Biochemist: Which surface does this nanobody cover on its target, an SH3b domain-containing protein from Streptomyces?

The target sequence, possibly a single domain, is: MLRTIKAAGVAAAAALALTGFAAAPASAAALHTGGYLDCDLYSVDAWGSGYTPGQTIVVHHLGDFTPAQDTLVVEADGTWYVDDRPFSGWAYTVEVRDTQGNVLDSQWIHQCGIW

The starting binder is: QVQLVESGGGLVQAGGSLRLSCAASRRTVRILATAWFRQAPGKEREFVAKIRARRGITTYGDSVKGRFTISRDNAEYLVYLQMDSLKPEDTAVYYCAAFALVRSESPLEPEEYWGQGTQVTVSS

Co-folded model of the target and the binder:
């Protein structure tokens, strides 16, 4: 009953536990990652939930220009956010990695927000 | 949920000034942007001004540029609309709105929150 979560660490990381692993991940909530692109004011926001509390993550802000990133620690409730990150472009990909460079989740934002 | 409360509306003569305030609840909320809209009777709701929360960058509707100024308190939960050189055409109900993240057990997603509005009336 693998509740395969897209880009969920379970898919890639479940293989890491195969050798004598602890209990399988509880039917883990899917990672949820979102982003918002403000084309008028040249900013992005990004957020997530269902992440591992206390995990250090690297949030990559990808678009038409030089990529930027933010390193942060997932809150005790499994959430994180980055607000009002300078950004210019018409498309935005938020890509979340662990500290070893593994992609945990990613989301394509293909339209400007009205806010 | 998030509560937005507008204040500062009233009656003013043309050429006068008013300052509107918008207060939002602070706990469990991350405000990403705050905006003012207005609606006159029989008209569509019109964008007035927007401010991004962290850097304070602003933009305005064409009909109010140069006369209105949106700003925020350092506490990030108070947003103001200074309205100068008021005209009868500015008569409307003014609404504060916020685009905000509220922590919950469901997937974290920002939502729109609206105040109940405050009346501004500009007499000739």
């Amino acid at each position: 009953m693998l509740r395969t979560i897209k880009a969920a660490g379970v898919a890639a990381a479940a293989a890491l536990a195969l050798t004598g692993f602890a209990a399988a991940p509880a039917s883990a909530a899917a990672l949820h990652t979102g982003g918002y692109l403000d084309c008028d004011l040249y900013s992005v926001d990004a957020w997530g939930s269902g992440y591992t509390p206390g995990q250090t993550i690297v949030v990559h802000h990808l678009g038409d220009f030089t990529p930027a990133q933010d390193t942060l620690v997932v809150e005790a409730d499994g959430t994180w956010y980055v607000d009002d990150r300078p950004f210019s472009g018409w498309a935005y990909t938020v890509e979340v990695r662990d500290t070893q460079g593994n992609v945990l989740d990613s989301q394509w934002i293909h339209q400007c927000g009205i806010w | 949920q998030v509560q937005l409360v507008e204040s500062g509306g009233g009656l003013v003569q043309a050429g006068g000034s008013l300052r509107l305030s918008c207060a939002a609840s602070r706990r469990t909320v991350r405000i990403l942007a705050t905006a003012w809209f207005r609606q006159a009777p029989g008209k569509e709701r019109e964008f007035v001004a927007k401010i991004r929360a962290r850097r304070g960058i602003t933009t305005y509707g064409d009909s109010v540029k140069g006369r209105f100024t949106i700003s925020r308190d350092n506490a990030e939960y108070l947003v103001y609309l200074q309205m100068d050189s008021l005209k009868p055409e500015d008569t409307a109900v003014y609404y504060c709105a916020a685009f905000a993240l509220v922590r919950s057990e469901s997937p974290l997603e920002p939502e729109e929150y609206w105040g109940q509005g405050t009346q501004v009336t500009v007499s000739s």

Structural biologist: Mostly a face of strands, where the target's aromatic Tyr36, Trp47 and Tyr81 lie alongside acidic Asp38, Asp45, Asp83 and Asp84, with Leu41 and Trp115 contributed by loops. Numbering runs sequentially along each chain, without an antibody scheme. All the structures and changes in binding here are computed rather than measured.

Biochemist: Is the binder swap A33F affinity-enhancing, affinity-reducing or neutral?

Structural biologist: Affinity-enhancing in the prediction, so it carries forward. In CDR1, Ala33 only grazes target Trp115, whereas phenylalanine rests against target Tyr36. The added aromatic contact seems to outweigh binder Phe99 leaving target Trp115 and binder Glu109 leaving target Trp47.

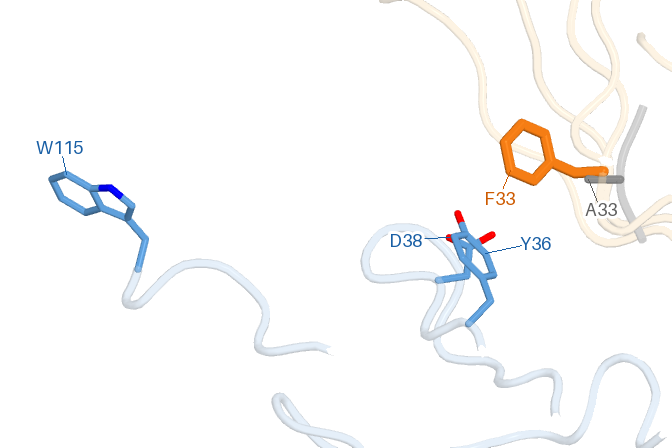
A33F beside target Tyr36, Asp38 and Trp115, with the old side chain gray, the new one orange and target residues blue. These views use one predicted model apiece and draw its polar contacts as dashes; some don't hold up in repeat predictions, and the text doesn't count them.

Biochemist: If L32K goes in as well, is the complex more or less stable?

Structural biologist: More stable, as modelled, making this the best design so far. Leu32 in CDR1 touches target Tyr36 and Asp45. Lysine lies against target Asp45 and Trp47 and forms salt bridges with Asp45 and Asp83. Charge pairing plausibly compensates for binder Leu108 losing its backbone hydrogen bond to Trp47.

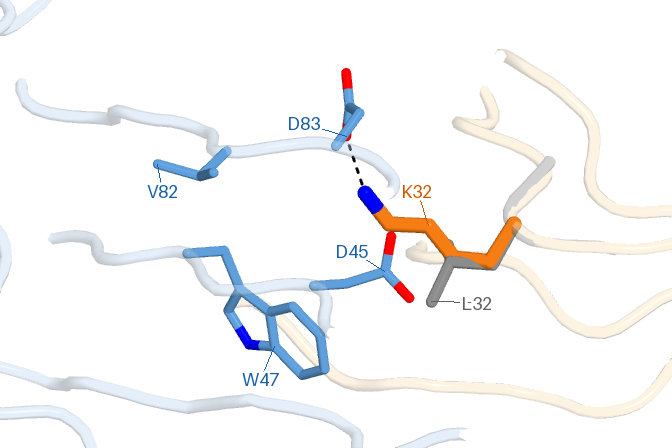
L32K near target Asp45, Trp47 and Asp83, with the old binder overlaid on the new pose.

Biochemist: What does R30K do to the strength of that complex?

Structural biologist: It is predicted to weaken it greatly, so arginine stays. Arg30 in CDR1 lies against target Tyr81 and makes a salt bridge with Asp83. With lysine, no reliable binding arrangement emerges. Since both are positive, arginine's reach or its flat guanidinium group may be what matters.

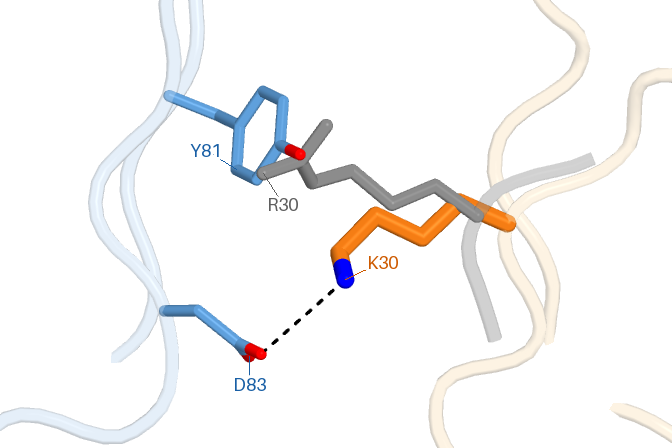
R30K with target Tyr81 and Asp83.

Biochemist: How would you classify L101T?

Structural biologist: As strongly affinity-reducing, by prediction, and it is dropped. Leu101 in CDR3 nestles against target Trp47 and Tyr81. The candidate cannot be placed with confidence, but a shorter, more polar threonine would presumably cover those rings poorly.

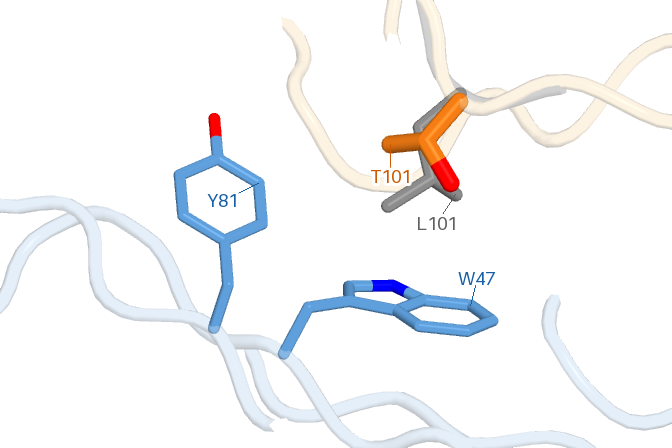
L101T overlaid on the earlier pose, with target Trp47 and Tyr81.

Biochemist: With L101Y instead, is the complex more or less stable?

Structural biologist: Far less stable in the model, again without a dependable pose. Tyrosine offers a ring to target Trp47 and Tyr81, but is bulkier and more rigid than leucine. With both a smaller and a larger residue faring badly, I infer that the site suits leucine's nonpolar shape. Leu101 remains.

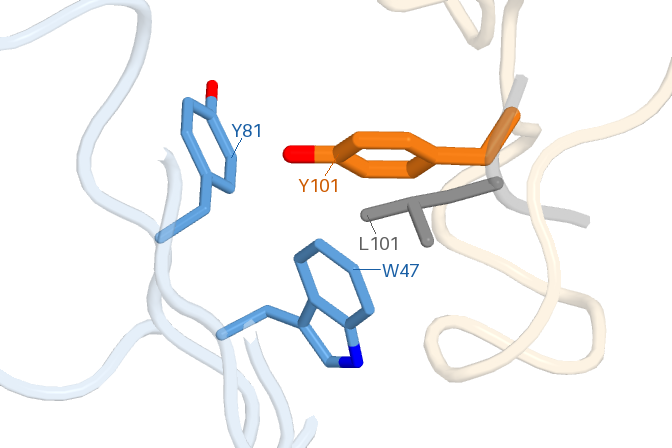
L101Y with target Trp47 and Tyr81.

Biochemist: What does K32R do to the complex?

Structural biologist: It sharply weakens predicted binding, so Lys32 stays. Arginine keeps lysine's contacts with target Asp45 and Trp47 and reaches Tyr81, but loses the Asp83 salt bridge. The binder shifts: its Arg52 now pairs with Asp83, while its Arg30, Phe99 and Leu108 lose packing against target Asp83, Tyr36 and Tyr81, respectively. The larger charged group may fit only at their expense.

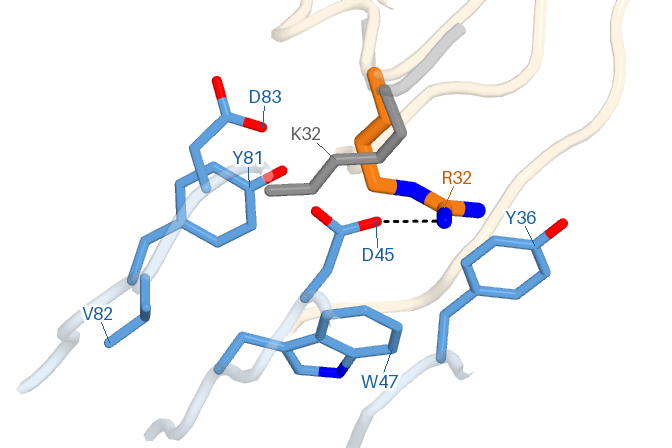
K32R among target Tyr36, Asp45, Trp47, Tyr81 and Asp83.

Biochemist: Does R55Y enhance affinity, reduce it or leave it alone?

Structural biologist: It greatly reduces computed affinity and is set aside. Arg55 in CDR2 forms a salt bridge with target Asp84, hydrogen-bonds to that residue's backbone and touches Pro86. In a shifted pose, tyrosine still touches Asp84 and bonds to it through the binder's backbone, but the other interactions disappear. A neutral ring apparently cannot replace them.

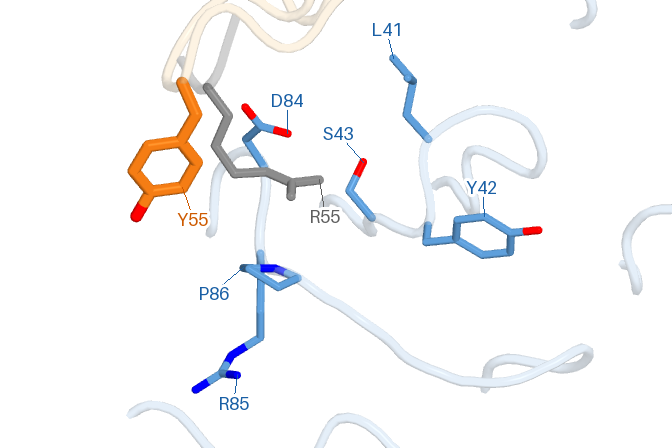
R55Y with target Asp84, Arg85 and Pro86.

Biochemist: Would K50S make the complex more or less stable?

Structural biologist: Much less stable, the prediction says, so lysine is retained. Lys50 in CDR2 pairs with target Asp38 and Asp40 and leans on Leu41. The serine candidate has no trustworthy pose, probably because a short, uncharged side chain cannot make those salt bridges.

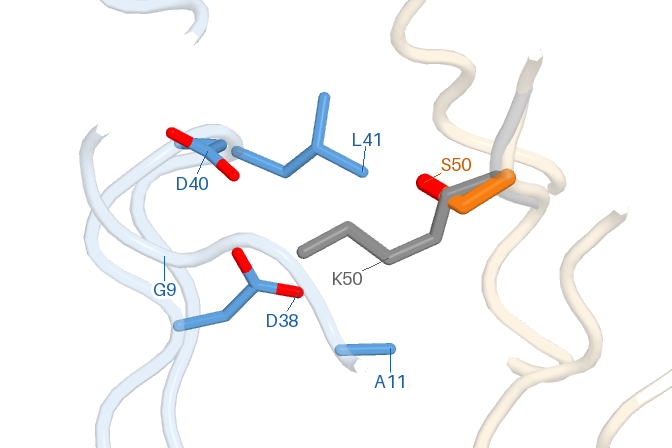
K50S overlaid on the earlier pose, near target Asp38, Asp40 and Leu41.

Biochemist: How does F33Y affect the strength of the complex?

Structural biologist: It weakens the modelled complex severely, and Phe33 stays. Phenylalanine sits against target Tyr36, yet adding just a hydroxyl leaves the binder's placement unresolved. That group might be crowded or buried without a partner, though there are no new contacts to confirm either idea.

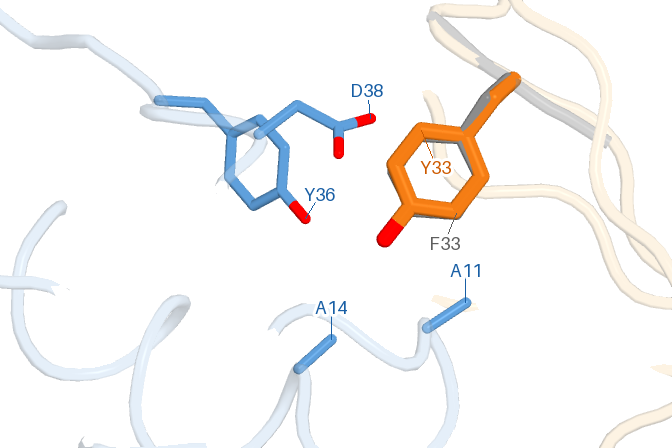
F33Y overlaid on the earlier pose, near target Tyr36 and Asp38.

Biochemist: How do you classify the combination R30V/L101M/R103Y/P110F?

Structural biologist: As heavily affinity-reducing in the prediction, so none is adopted. Beforehand, binder Arg30 engages target Tyr81 and Asp83, binder Leu101 and Pro110 both meet target Trp47, and Arg103 in CDR3 has no consistent partner. Afterwards there is no convincing pose. Replacing Arg30 and Leu101 is suspect given the earlier candidates, but no single swap can be blamed.

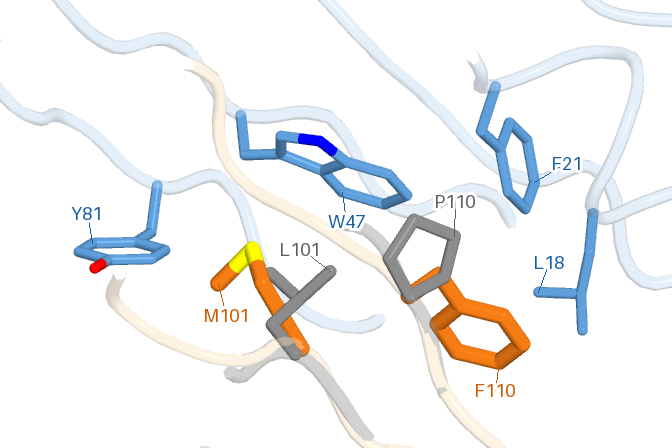
P110F and L101M overlaid on the earlier pose, near target Trp47 and Tyr81.

Biochemist: If R55I goes into the binder, is the complex more or less stable?

Structural biologist: Far less stable, by computation, so Arg55 stays. Isoleucine still touches target Asp84, but loses the salt bridge, the hydrogen bonds and the contact with Pro86. The pose moves, and although binder Arg54 gains a salt bridge to target Asp83, binder Arg30, Arg52 and Arg54 each lose some packing against these acids. As with tyrosine, bulk seems no substitute for arginine's charge and hydrogen bonding.

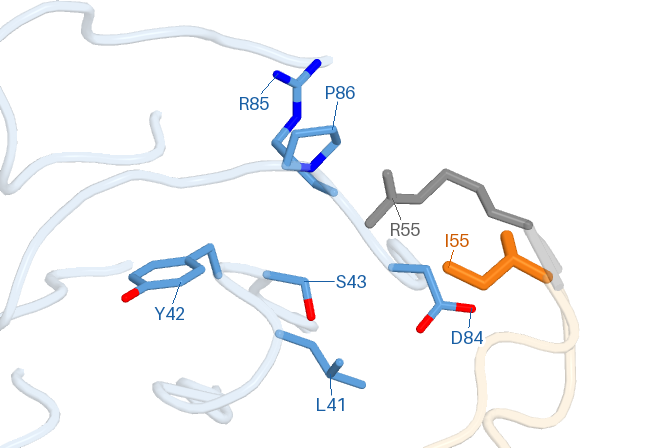
R55I with target Asp84, Arg85 and Pro86.

Biochemist: What does P110A do to the strength of the complex?

Structural biologist: It is predicted to strengthen it, and joins A33F/L32K in the best design so far. Proline and alanine both contact target Trp47 from this CDR3 position, so the contacts don't explain the gain. Removing proline's backbone constraint may let the loop settle more comfortably.

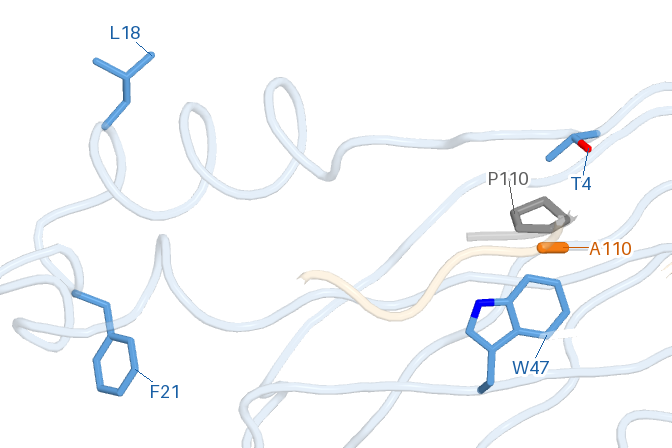
P110A near target Leu18, Phe21 and Trp47.

Biochemist: Is L108H affinity-enhancing, affinity-reducing or neutral?

Structural biologist: Strongly affinity-reducing, as modelled, so leucine is kept. Leu108 in CDR3 lies against target Trp47 and Tyr81, while its backbone hydrogen-bonds to target Ser49. With histidine, the binder finds no reliable position. A polar ring probably suits this aromatic patch less well than leucine does.

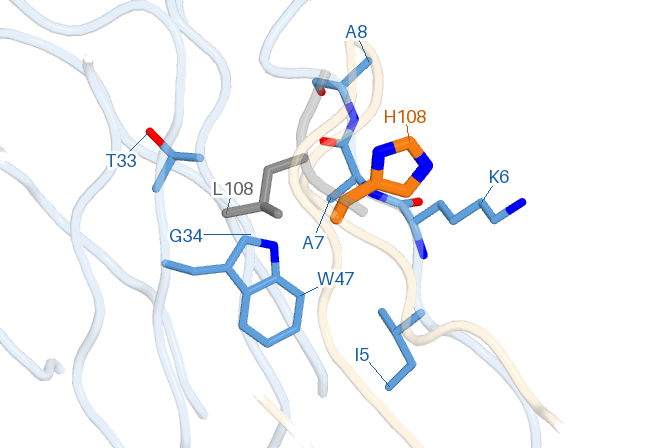
L108H overlaid on the earlier pose, near target Thr33, Gly34 and Trp47.

Biochemist: With K32L/I57F/R103K/S106G, is the complex more or less stable?

Structural biologist: More stable in the prediction, and all four carry forward. Back as leucine, binder position 32 still touches target Asp45 but gives up its salt bridges and its Trp47 contact. Phe57 in CDR2 only brushes target Leu41, where isoleucine rests against it. In CDR3, Lys103 keeps the salt bridge to target Asp77 that arginine makes in the preceding design, and neither serine nor glycine at 106 has a regular partner. Elsewhere, binder Arg54 gains a hydrogen bond to the backbone of target Asp84, and binder Leu108 trades target Tyr81 for Gly48. These contacts don't clearly explain the gain, and no single swap earns the credit, but Lys32 appears dispensable in this combination.

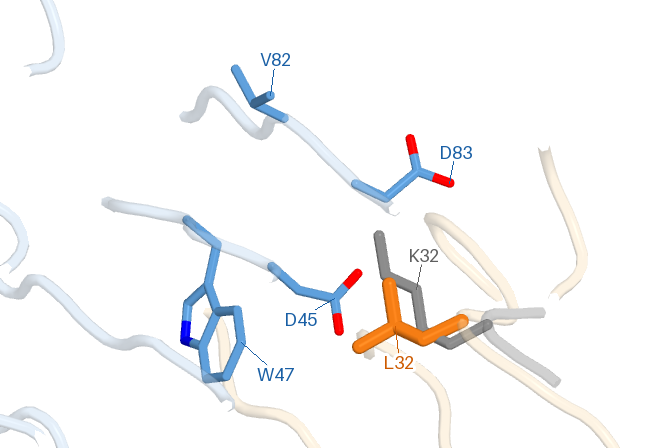
K32L near target Asp45, Trp47 and Asp83.

Biochemist: What does P107S do to the strength of the complex?

Structural biologist: Nothing notable in the model, so proline stays. Pro107 in CDR3 sits against target His32, whereas serine merely grazes target Ser49, and neighbouring binder Leu108 loses packing against target Trp47 and Gly48. Those contacts may contribute little, or their loss may be offset in a way the contacts don't show.

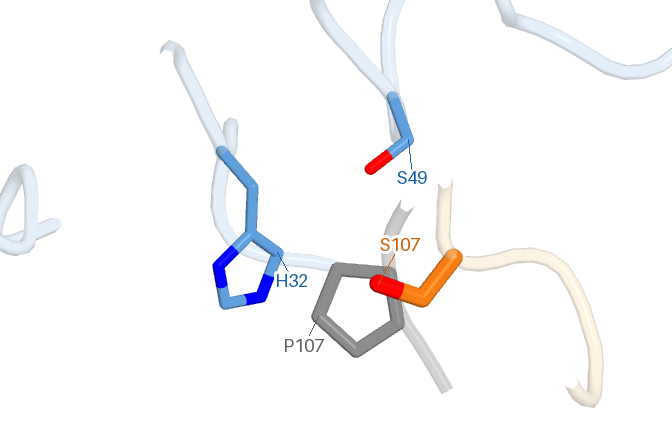
P107S with target His32 and Ser49.

Biochemist: How would you classify R54V/A98F/L108Y/E112V?

Structural biologist: As greatly reducing predicted affinity, so the set is dropped. In CDR2, Val54 still touches target Asp83 and Asp84 but lacks arginine's hydrogen bonds to their backbone. In CDR3, Ala98 skims target Trp115 and Glu112 lies against it, while neither replacement holds a lasting contact. Binder Tyr108 keeps target Thr79 and reaches Tyr81, but loses packing against Trp47 and Gly48 and backbone hydrogen bonds to Trp47 and Ser49. As the pose moves, binder Leu32 and Arg52 gain contacts, but binder Phe33 and Lys50 lose interactions with target Trp115. The lost hydrogen bonds and looser hold on Trp115 are plausible causes, though the swaps cannot be judged separately.

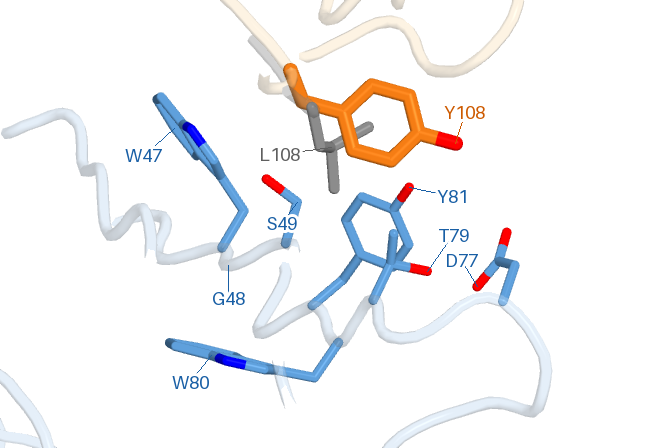
L108Y among target Trp47, Gly48, Ser49, Thr79 and Tyr81.

Biochemist: If P107G goes in, is the complex more or less stable?

Structural biologist: About equally stable, as computed, and the best design so far is unchanged. Like serine, glycine leaves target His32 and lightly meets Ser49, while binder Leu108 loses its contact with target Gly48. Together the two candidates suggest that this position tolerates small residues.

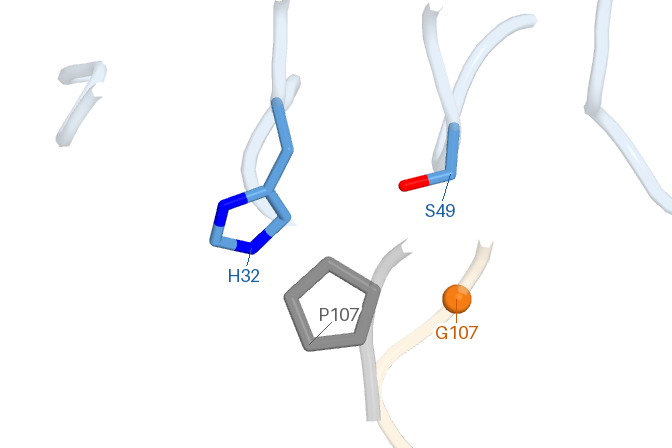
P107G with target His32 and Ser49.

Biochemist: What does F33A/A53L/P107G/A110P do to the strength of the complex?

Structural biologist: It is expected to weaken it, so none of these is kept. Binder Phe33 now contacts both target Tyr36 and Trp115, whereas alanine scarcely reaches Trp115. Position 53 in CDR2 has no consistent partner either way, binder Gly107 again exchanges target His32 for a faint touch on Ser49, and binder Pro110 meets target Trp47 just as alanine does. Binder Arg52 gains a salt bridge to target Asp83 and binder Phe99 reaches target Trp115, while binder Trp114 loses that tryptophan and binder Leu108 loses target Gly48. Undoing two previously favorable swaps is a likely explanation, though this candidate isolates neither.

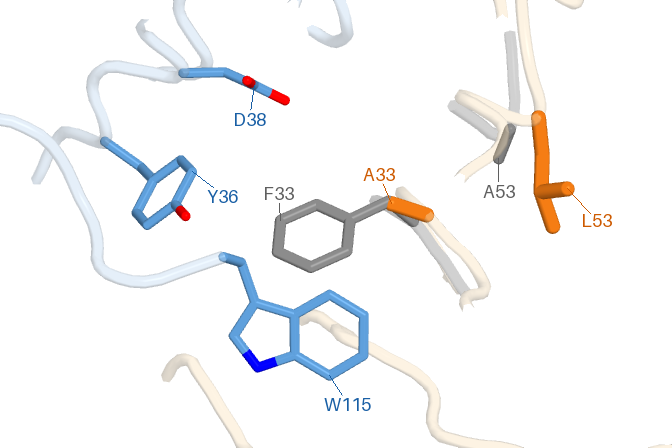
F33A and A53L with target Tyr36, Asp38 and Trp115.

Biochemist: Which design comes out best overall?

Structural biologist: The one carrying A33F/I57F/R103K/S106G/P110A, with position 32 back at its original leucine. It is predicted to bind far better than the start, and its interface is modelled with confidence.

Its sequence is: QVQLVESGGGLVQAGGSLRLSCAASRRTVRILFTAWFRQAPGKEREFVAKIRARRGFTTYGDSVKGRFTISRDNAEYLVYLQMDSLKPEDTAVYYCAAFALVKSEGPLEAEEYWGQGTQVTVSS

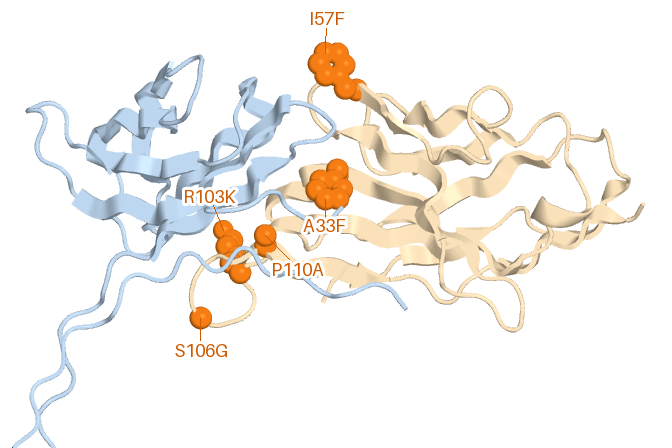
The whole final complex, with the target pale blue, the binder pale orange and side chains that differ from the start as orange spheres.

Biochemist: So what does this target want from a binder?

Structural biologist: The predictions favor long, positive side chains facing its acids: binder Arg30 at target Asp83, binder Lys50 at target Asp38 and binder Arg55 at target Asp84. Binder Arg52 and Arg54 extend that network, though neither is swapped alone. Against the target's rings, they favor closely fitting nonpolar residues: binder Phe33 at target Tyr36 and Trp115, and binder Leu101, Leu108 and Ala110 around target Trp47. Binder position 107 is more forgiving, and position 32 accepts leucine or lysine depending on the accompanying swaps.

They argue against removing the charge at binder positions 50 or 55, or putting more polar residues at 33, 101 or 108. Even conservative swaps deserve caution, since lysine at 30, arginine at 32 and tyrosine at 33 each greatly weaken predicted binding.